Questions at a leucine: a nanobody on a methyltransferase

At the heart of this site is a leucine on a helix of the target, and several parts of the binder rest on it at once. What does each neighbouring position need? The target is methylated-DNA--protein-cysteine methyltransferase, and the binder is a nanobody. All structures and outcomes here are computed, not measured: a change in binding means only that a structure prediction model rates a variant's interface differently.

Target sequence: MRTEYIDAVLRIAALIPSGRVLAYGDVAEMINNGGPRPIGSVMSHYGDQVPWWRVLRASGRPPEGHDERALAQYRLEQTPLRGKTSGEDSSWRVDIVQARWQPDEQSWLEIDRIADSLEPAVRVLSEPDDLMGS
Starting nanobody: QVQLVEYGGGSVQAGGYLRLSCVASGSISEFTTVGWYRQAPGKERELVASIHSSPFTSYADSVKGRFTISRDNAKNTVYLQMNSLKPEDTAVYYCAAISRINPSELYWGQGTQVTVSS

Predicted starting complex, target first:
Amino acid sequence: MRTEYIDAVLRIAALIPSGRVLAYGDVAEMINNGGPRPIGSVMSHYGDQVPWWRVLRASGRPPEGHDERALAQYRLEQTPLRGKTSGEDSSWRVDIVQARWQPDEQSWLEIDRIADSLEPAVRVLSEPDDLMGS
Amino acid sequence: QVQLVEYGGGSVQAGGYLRLSCVASGSISEFTTVGWYRQAPGKERELVASIHSSPFTSYADSVKGRFTISRDNAKNTVYLQMNSLKPEDTAVYYCAAISRINPSELYWGQGTQVTVSS
Repeated sequence: MRTEYIDAVLRIAALIPSGRVLAYGDVAEMINNGGPRPIGSVMSHYGDQVPWWRVLRASGRPPEGHDERALAQYRLEQTPLRGKTSGEDSSWRVDIVQARWQPDEQSWLEIDRIADSLEPAVRVLSEPDDLMGS
Repeated sequence: QVQLVEYGGGSVQAGGYLRLSCVASGSISEFTTVGWYRQAPGKERELVASIHSSPFTSYADSVKGRFTISRDNAKNTVYLQMNSLKPEDTAVYYCAAISRINPSELYWGQGTQVTVSS
């Protein structure tokens, strides 16, 4: 996976405000470069550098294997949750409808700058930049 | 056993400033996230600022540009610098933290009163 792609994903994750979230597919759409699975891979391998709990599955569940760590962060940030967070029948998830980040104009400018640094991955895996630099 | 203690509360005139301190009994670097909250009478507790160990900070819209959260590992302290204070900032201020070792728990301080008079 290219370093520029990893950096772009992490930079977008770092923009998400406390108490707000994005699904993997939201990040993928913002950078317009591939689907949600590469986003999940970046977060799994490099996520400790950013507020990783703010990027989650479309269901509202945190990244697999991190429920307790993520729940503590959501409680600290007062992220909207659904379901029971305690008791024998713990079934919580993030209430994505309420918690989804709606970027303001300034944030969209930054997101667009990040995305514009990349070529679309869906159709072209190699970048013309190497050819243009020669 | 981890304890957090807040210092620096008090009374101040509108437009003034205060600096709150959150001091940990152990190393503050053992926490991934530290947050400052406030609770005014009759209102729910709200997060006003947070700082992560990968030094990302976040602020409530109501305090952006006026409050600054910072971390000093050498002093085992997280600060909240509060400038341009308004009567609406009057509240009990609490710090809370998430441990790296026991991340399912929030650790809370006892709170410190901030009063801003017009």

Residues are counted sequentially along each chain. The leucine is the target's Leu76. In the starting model, the binder's Thr33 (CDR1), Tyr37 and Leu47 (framework), and Ile98 and Leu106 (CDR3) all pack on it. CDR2 covers a neighbouring surface around the target's Trp53, Val50 and Pro51, while the end of CDR3 reaches the target's Glu68 and Arg69. Each step changes two binder residues of the best design so far, called the template.

1. What if Thr33 in CDR1 and Ser58 in CDR2 both become large aromatics, T33W and S58Y? Predicted binding is far weaker, and the template stays as it was. Thr33 hydrogen-bonds to the target's Gln73 and packs on Leu76, while Ser58 packs on the target's Ser18. The variant yields no reliable pose, so its new contacts cannot be read. Sheer size may be the problem, though the step cannot say at which position.

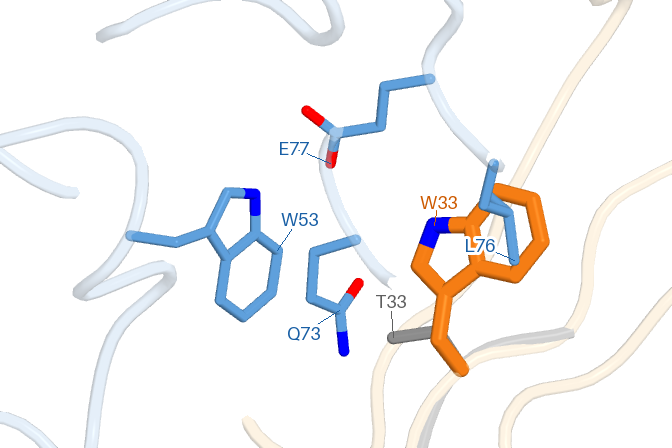
T33W near the target's Trp53, Gln73, Leu76 and Glu77, laid onto the earlier design's pose; the old side chain is gray, the new one orange and the target blue. Dashes in these pictures mark polar contacts in a single prediction; the text counts only contacts that most of the models share.

2. Can His52 in CDR2 and Pro103 in CDR3 turn into plain hydrophobics, H52I and P103L? The pair is predicted to be harmless, ranking about level with the template, which is kept. His52 packs on the target's Trp53; Ile52 does too, and adds Pro51. Leu103 lies against the target's Arg69, just as Pro103 does. Similar contacts probably explain the similar result.

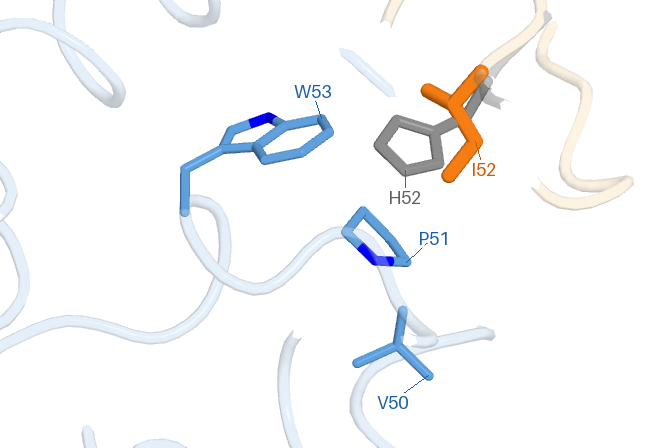
H52I beside the target's Val50, Pro51 and Trp53.

3. How does the site take a charge at Ser50 in CDR2 and another at Leu106 in CDR3, S50R and L106D? Badly: the variant ranks far worse, and the template is unchanged. Ser50 only grazes the target's Ser18 and Leu76, whereas Leu106 packs on Arg75 and Leu76. No dependable pose emerges. A charged side chain is probably a poor replacement for one resting on a leucine, but the two mutations are not separated.

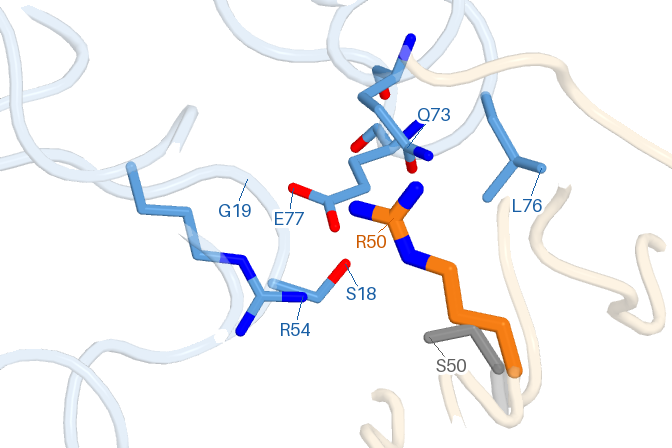
S50R near the target's Ser18, Gly19, Arg54, Gln73, Leu76 and Glu77, laid onto the earlier design's pose.

4. Are gentler swaps in CDR3, I98L and L106V, any easier to accept? Together they are predicted to be very harmful, so the template stands. Ile98 packs on the target's Ala72, Gln73 and Leu76, and Leu106 on Arg75 and Leu76. Again the model finds no trustworthy pose. Since both replacements are still hydrophobic, side-chain shape may matter here as well as greasiness.

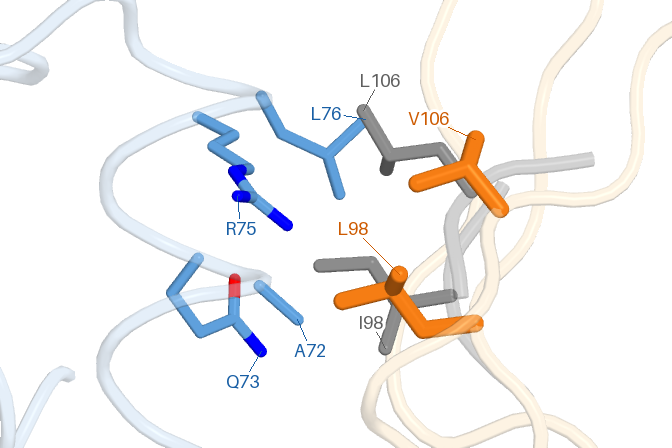
I98L and L106V near the target's Ala72, Gln73, Arg75 and Leu76.

5. What do S53N in CDR2 and P103D in CDR3 do? The variant comes out ahead in the prediction and becomes the new template, carrying Asn53 and Asp103 forward. Residue 53 has no steady target contact before or after. Pro103 packs on the target's Arg69; Asp103 keeps that packing and adds a salt bridge, a natural match of opposite charges. Ser58 also gains a hydrogen bond to the backbone of the target's Ser18, so the credit cannot be assigned to one change.

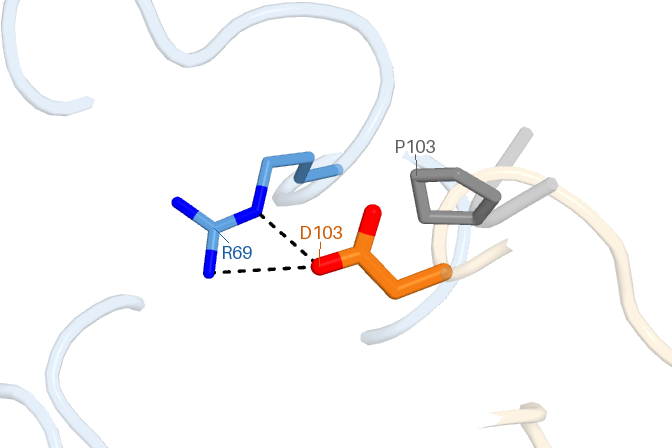
P103D beside the target's Arg69.

6. Would Thr33 do better as a flexible hydrophobic, and Ser58 as a ring, with T33M and S58H? Predicted binding is far weaker, and neither is kept. Met33 packs on the target's Trp53, Leu76 and Glu77 but gives up Thr33's hydrogen bond to Gln73. His58 still packs on Ser18 without Ser58's hydrogen bond to its backbone, and Ser50 loses a hydrogen bond to Ser18 as well. The lost polar contacts may outweigh the added packing.

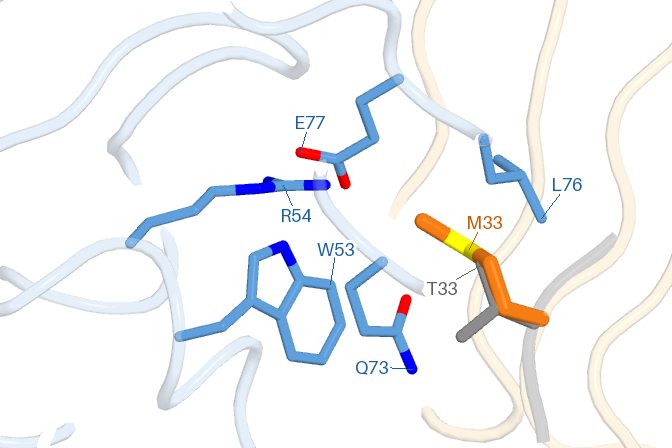
T33M near the target's Trp53, Arg54, Gln73, Leu76 and Glu77.

7. What follows from a long charged residue in CDR1 and a small polar one in CDR2, T33R and H52T? The variant falls far behind, leaving the template in place. Thr33 bonds to Gln73 and packs on Leu76; His52 now packs on the target's Val50, Pro51 and Trp53. The new pose is too uncertain to interpret. Arginine's bulk and charge may suit Leu76 poorly, but H52T could share the blame.

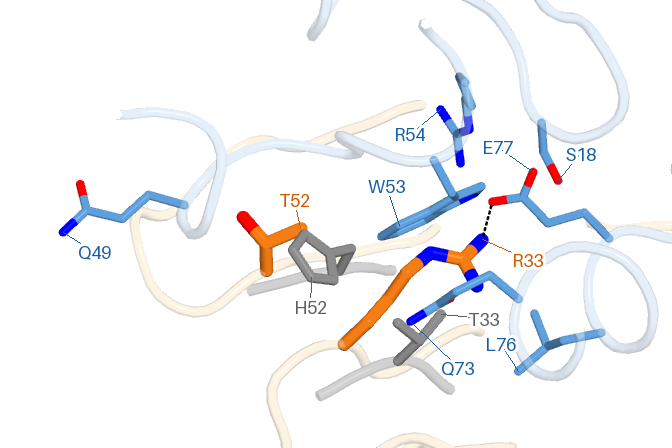
T33R and H52T near the target's Ser18, Gln49, Trp53, Arg54, Gln73, Leu76 and Glu77.

8. And if two CDR2 rings become tyrosines, H52Y and F56Y? This pair ranks better, so Tyr52 and Tyr56 join the template. Tyr52 keeps His52's packing on Val50, Pro51 and Trp53 and hydrogen-bonds to the backbone of the target's Asp48. Tyr56 keeps Phe56's packing on Ala14, Val50 and Pro51, adds Gln49, and bonds to that residue's backbone. Tyrosine's mix of ring and hydroxyl plausibly fits a surface that is part greasy, part polar.

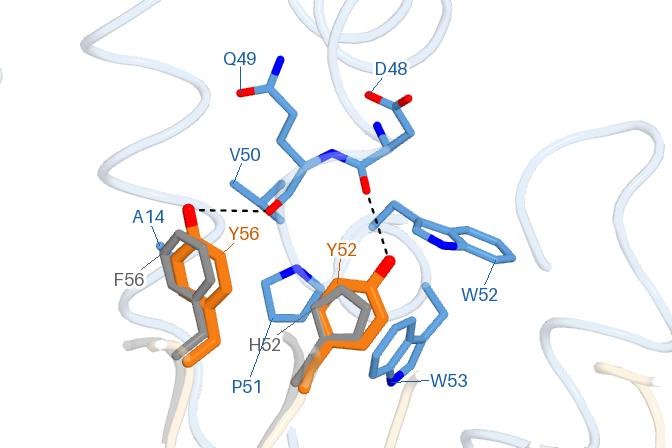
H52Y and F56Y near the target's Ala14, Asp48, Gln49, Val50, Pro51, Trp52 and Trp53.

9. Does Tyr52 need its hydroxyl, and can nearby Thr57 be a proline, in Y52F and T57P? The combination comes out behind, and the template holds. Phe52 loses the bond to Asp48's backbone but still packs on Val50, Pro51 and Trp53, and adds Gln49. Residue 57 has no steady target contact either way, yet Tyr56 next door loses its packing on Val50 and Pro51. Proline's rigidity may disturb the loop, though this step does not isolate it.

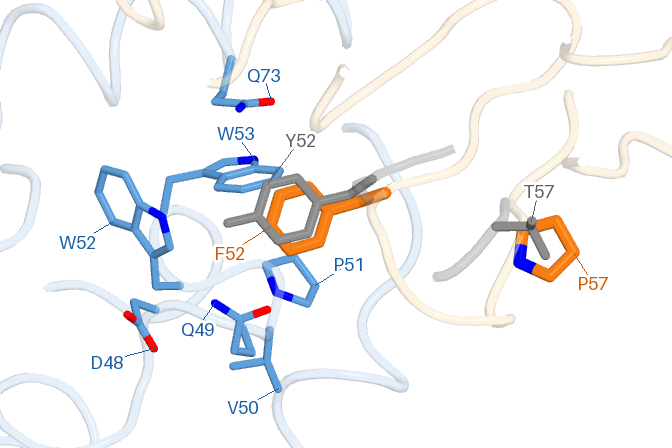
Y52F and T57P near the target's Asp48, Gln49, Val50, Pro51, Trp52, Trp53 and Gln73.

10. How do Y56P in CDR2 and I98M in CDR3 fare? They rank far worse, and the template is retained. Pro56 packs only on Pro51, giving up Tyr56's packing on Ala14, Gln49 and Val50 and its bond to Gln49's backbone. Met98 touches the same target residues as Ile98. Losing the aromatic ring is the more visible damage, but I98M is not cleared by this.

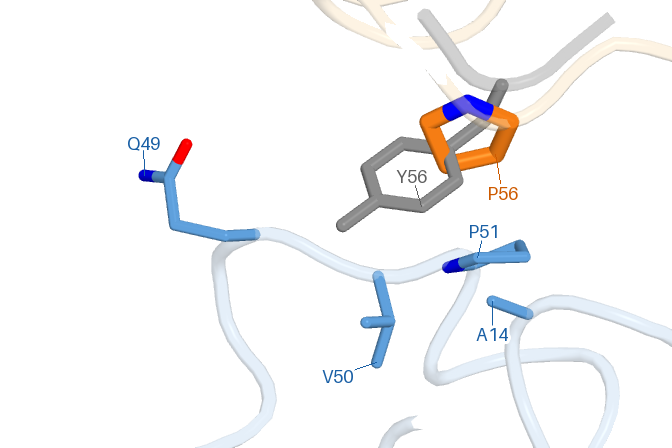
Y56P near the target's Ala14, Gln49, Val50 and Pro51.

11. What if Y52F is instead paired with S104V in CDR3? Now predicted binding is stronger, and Phe52 and Val104 enter the template. Phe52 again lacks the bond to Asp48 but keeps its packing on Val50, Pro51 and Trp53. Ser104 packs on the target's Glu68, while Val104 packs on both Glu68 and Arg69. Valine's larger hydrophobic surface may help, although the gain belongs to the pair.

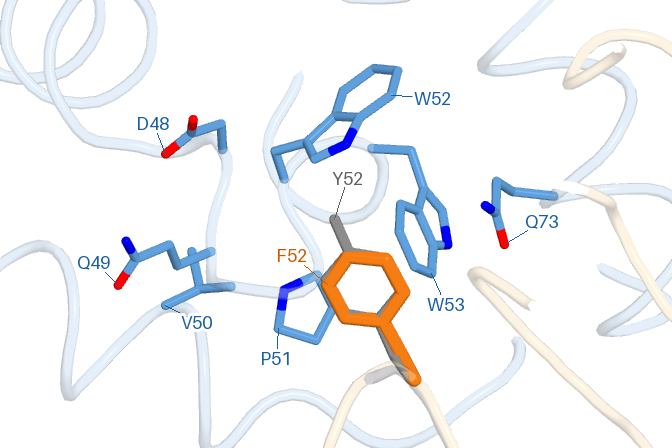
Y52F near the target's Asp48, Gln49, Val50, Pro51, Trp52, Trp53 and Gln73.

12. Can Asn53 go back to serine while Leu106 becomes proline, N53S and L106P? The pair is predicted to be strongly harmful, and the template does not change. Residue 53 makes only a glancing contact with the target's Gln49 in both versions. Pro106 still packs on Leu76 but loses Arg75. Proline's smaller reach is a likely factor, though not a proven one.

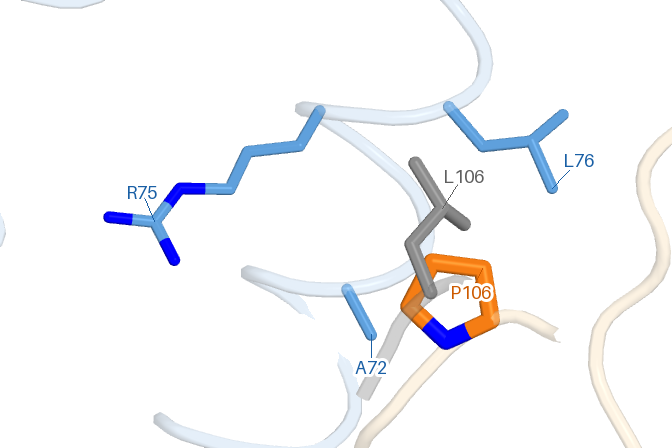
L106P near the target's Ala72, Arg75 and Leu76.

13. What becomes of CDR3 with a trimmed Ile98 and an acidic residue 106, I98V and L106E? It ranks far worse, and the template remains. Ile98's packing on Ala72, Gln73 and Leu76 and Leu106's on Arg75 and Leu76 cannot be traced in the variant, which has no confident placement. Glutamate could attract Arg75, but its charge is probably unwelcome against Leu76.

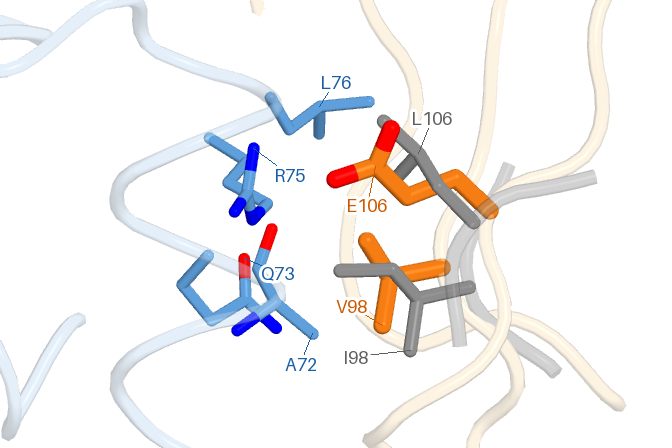
I98V and L106E near the target's Ala72, Gln73, Arg75 and Leu76.

14. Might Ser58 accept the similar threonine, and Ile98 an aromatic ring, as S58T and I98F? Predicted binding drops by a large margin, so both are set aside. Ser58 packs on Ser18 and bonds to its backbone; Ile98 packs on Ala72, Gln73 and Leu76. With no settled pose, the contacts do not show which mutation matters more. Phenylalanine's bulk is one possible cause.

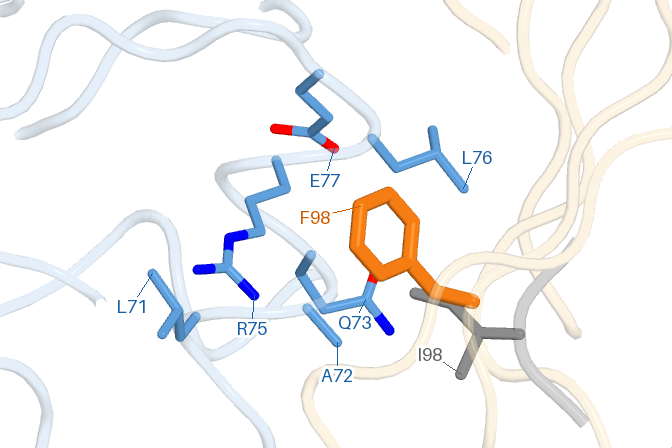
I98F near the target's Leu71, Ala72, Gln73, Arg75, Leu76 and Glu77, laid onto the earlier design's pose.

15. Does a new polar contact at residue 50 make up for a smaller residue 56, in S50N and Y56S? The variant comes out behind, and the template carries on. Asn50 gains a hydrogen bond to the target's Ser18, where Ser50 has only slight contact. Ser56, however, loses Tyr56's packing on Ala14, Val50 and Pro51, barely reaching Pro51 and Arg54. The missing ring probably costs more than the new bond returns.

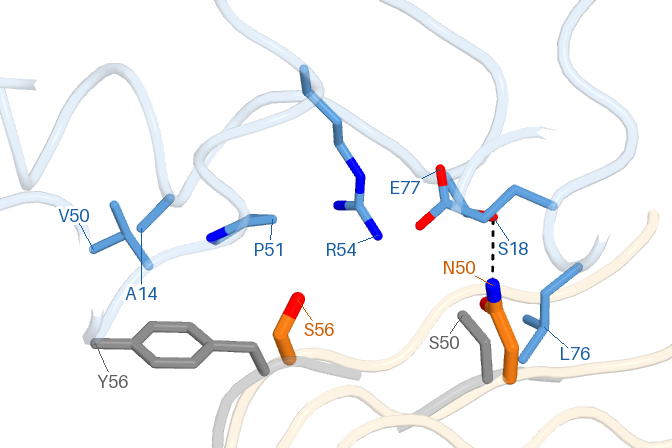
S50N and Y56S near the target's Ala14, Ser18, Val50, Pro51, Arg54, Leu76 and Glu77.

16. Finally, can Phe52 become a flexible methionine while Ala96 in CDR3 becomes a tyrosine, F52M and A96Y? Predicted binding is far weaker, and the template is kept. Phe52 packs on Val50, Pro51 and Trp53, and Ala96 lightly touches Leu76. The variant's pose is unreliable. Tyrosine may crowd a spot where alanine just fits, but the loss of Phe52's ring could also contribute.

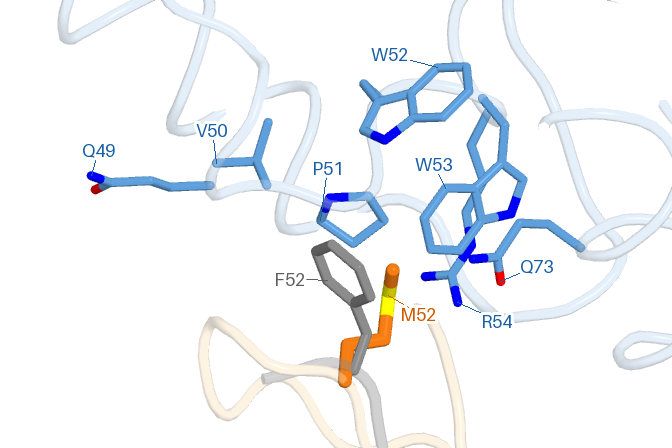
F52M near the target's Gln49, Val50, Pro51, Trp52, Trp53, Arg54 and Gln73, laid onto the earlier design's pose.

The best design is therefore the template left by step 11, with H52F, S53N, F56Y, P103D and S104V relative to the start. It ranks far better than the starting nanobody, and its interface is predicted with confidence.

Final nanobody: QVQLVEYGGGSVQAGGYLRLSCVASGSISEFTTVGWYRQAPGKERELVASIFNSPYTSYADSVKGRFTISRDNAKNTVYLQMNSLKPEDTAVYYCAAISRINDVELYWGQGTQVTVSS

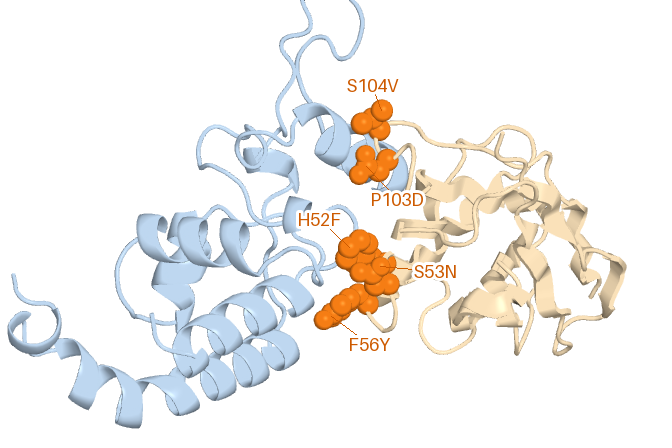
The whole final complex, with the target pale blue, the binder pale orange and the side chains that differ from the start as orange spheres.

So what does this target want from a binder? Around Leu76, the predictions favor keeping Thr33, small and able to bond to Gln73, together with Ile98 and Leu106 as close-fitting hydrophobics. Every replacement tried at these three positions falls far behind, although always with a partner mutation. Ser58 follows the same pattern, which favors a small hydroxyl side chain beside the target's Ser18.

Against Val50, Pro51 and Trp53, the predictions favor an aromatic at residue 52; tyrosine and phenylalanine both appear in improved designs, and isoleucine is tolerated. At residue 56 they favor tyrosine over proline or serine. Near Arg69, an acidic residue 103 makes sense by charge, and Val104 suits the adjoining surface, though each arrives with a companion. What to avoid, with the same caution about paired changes, is charge or bulk at residue 33, charge at residue 106, and proline at residues 56, 57 and 106.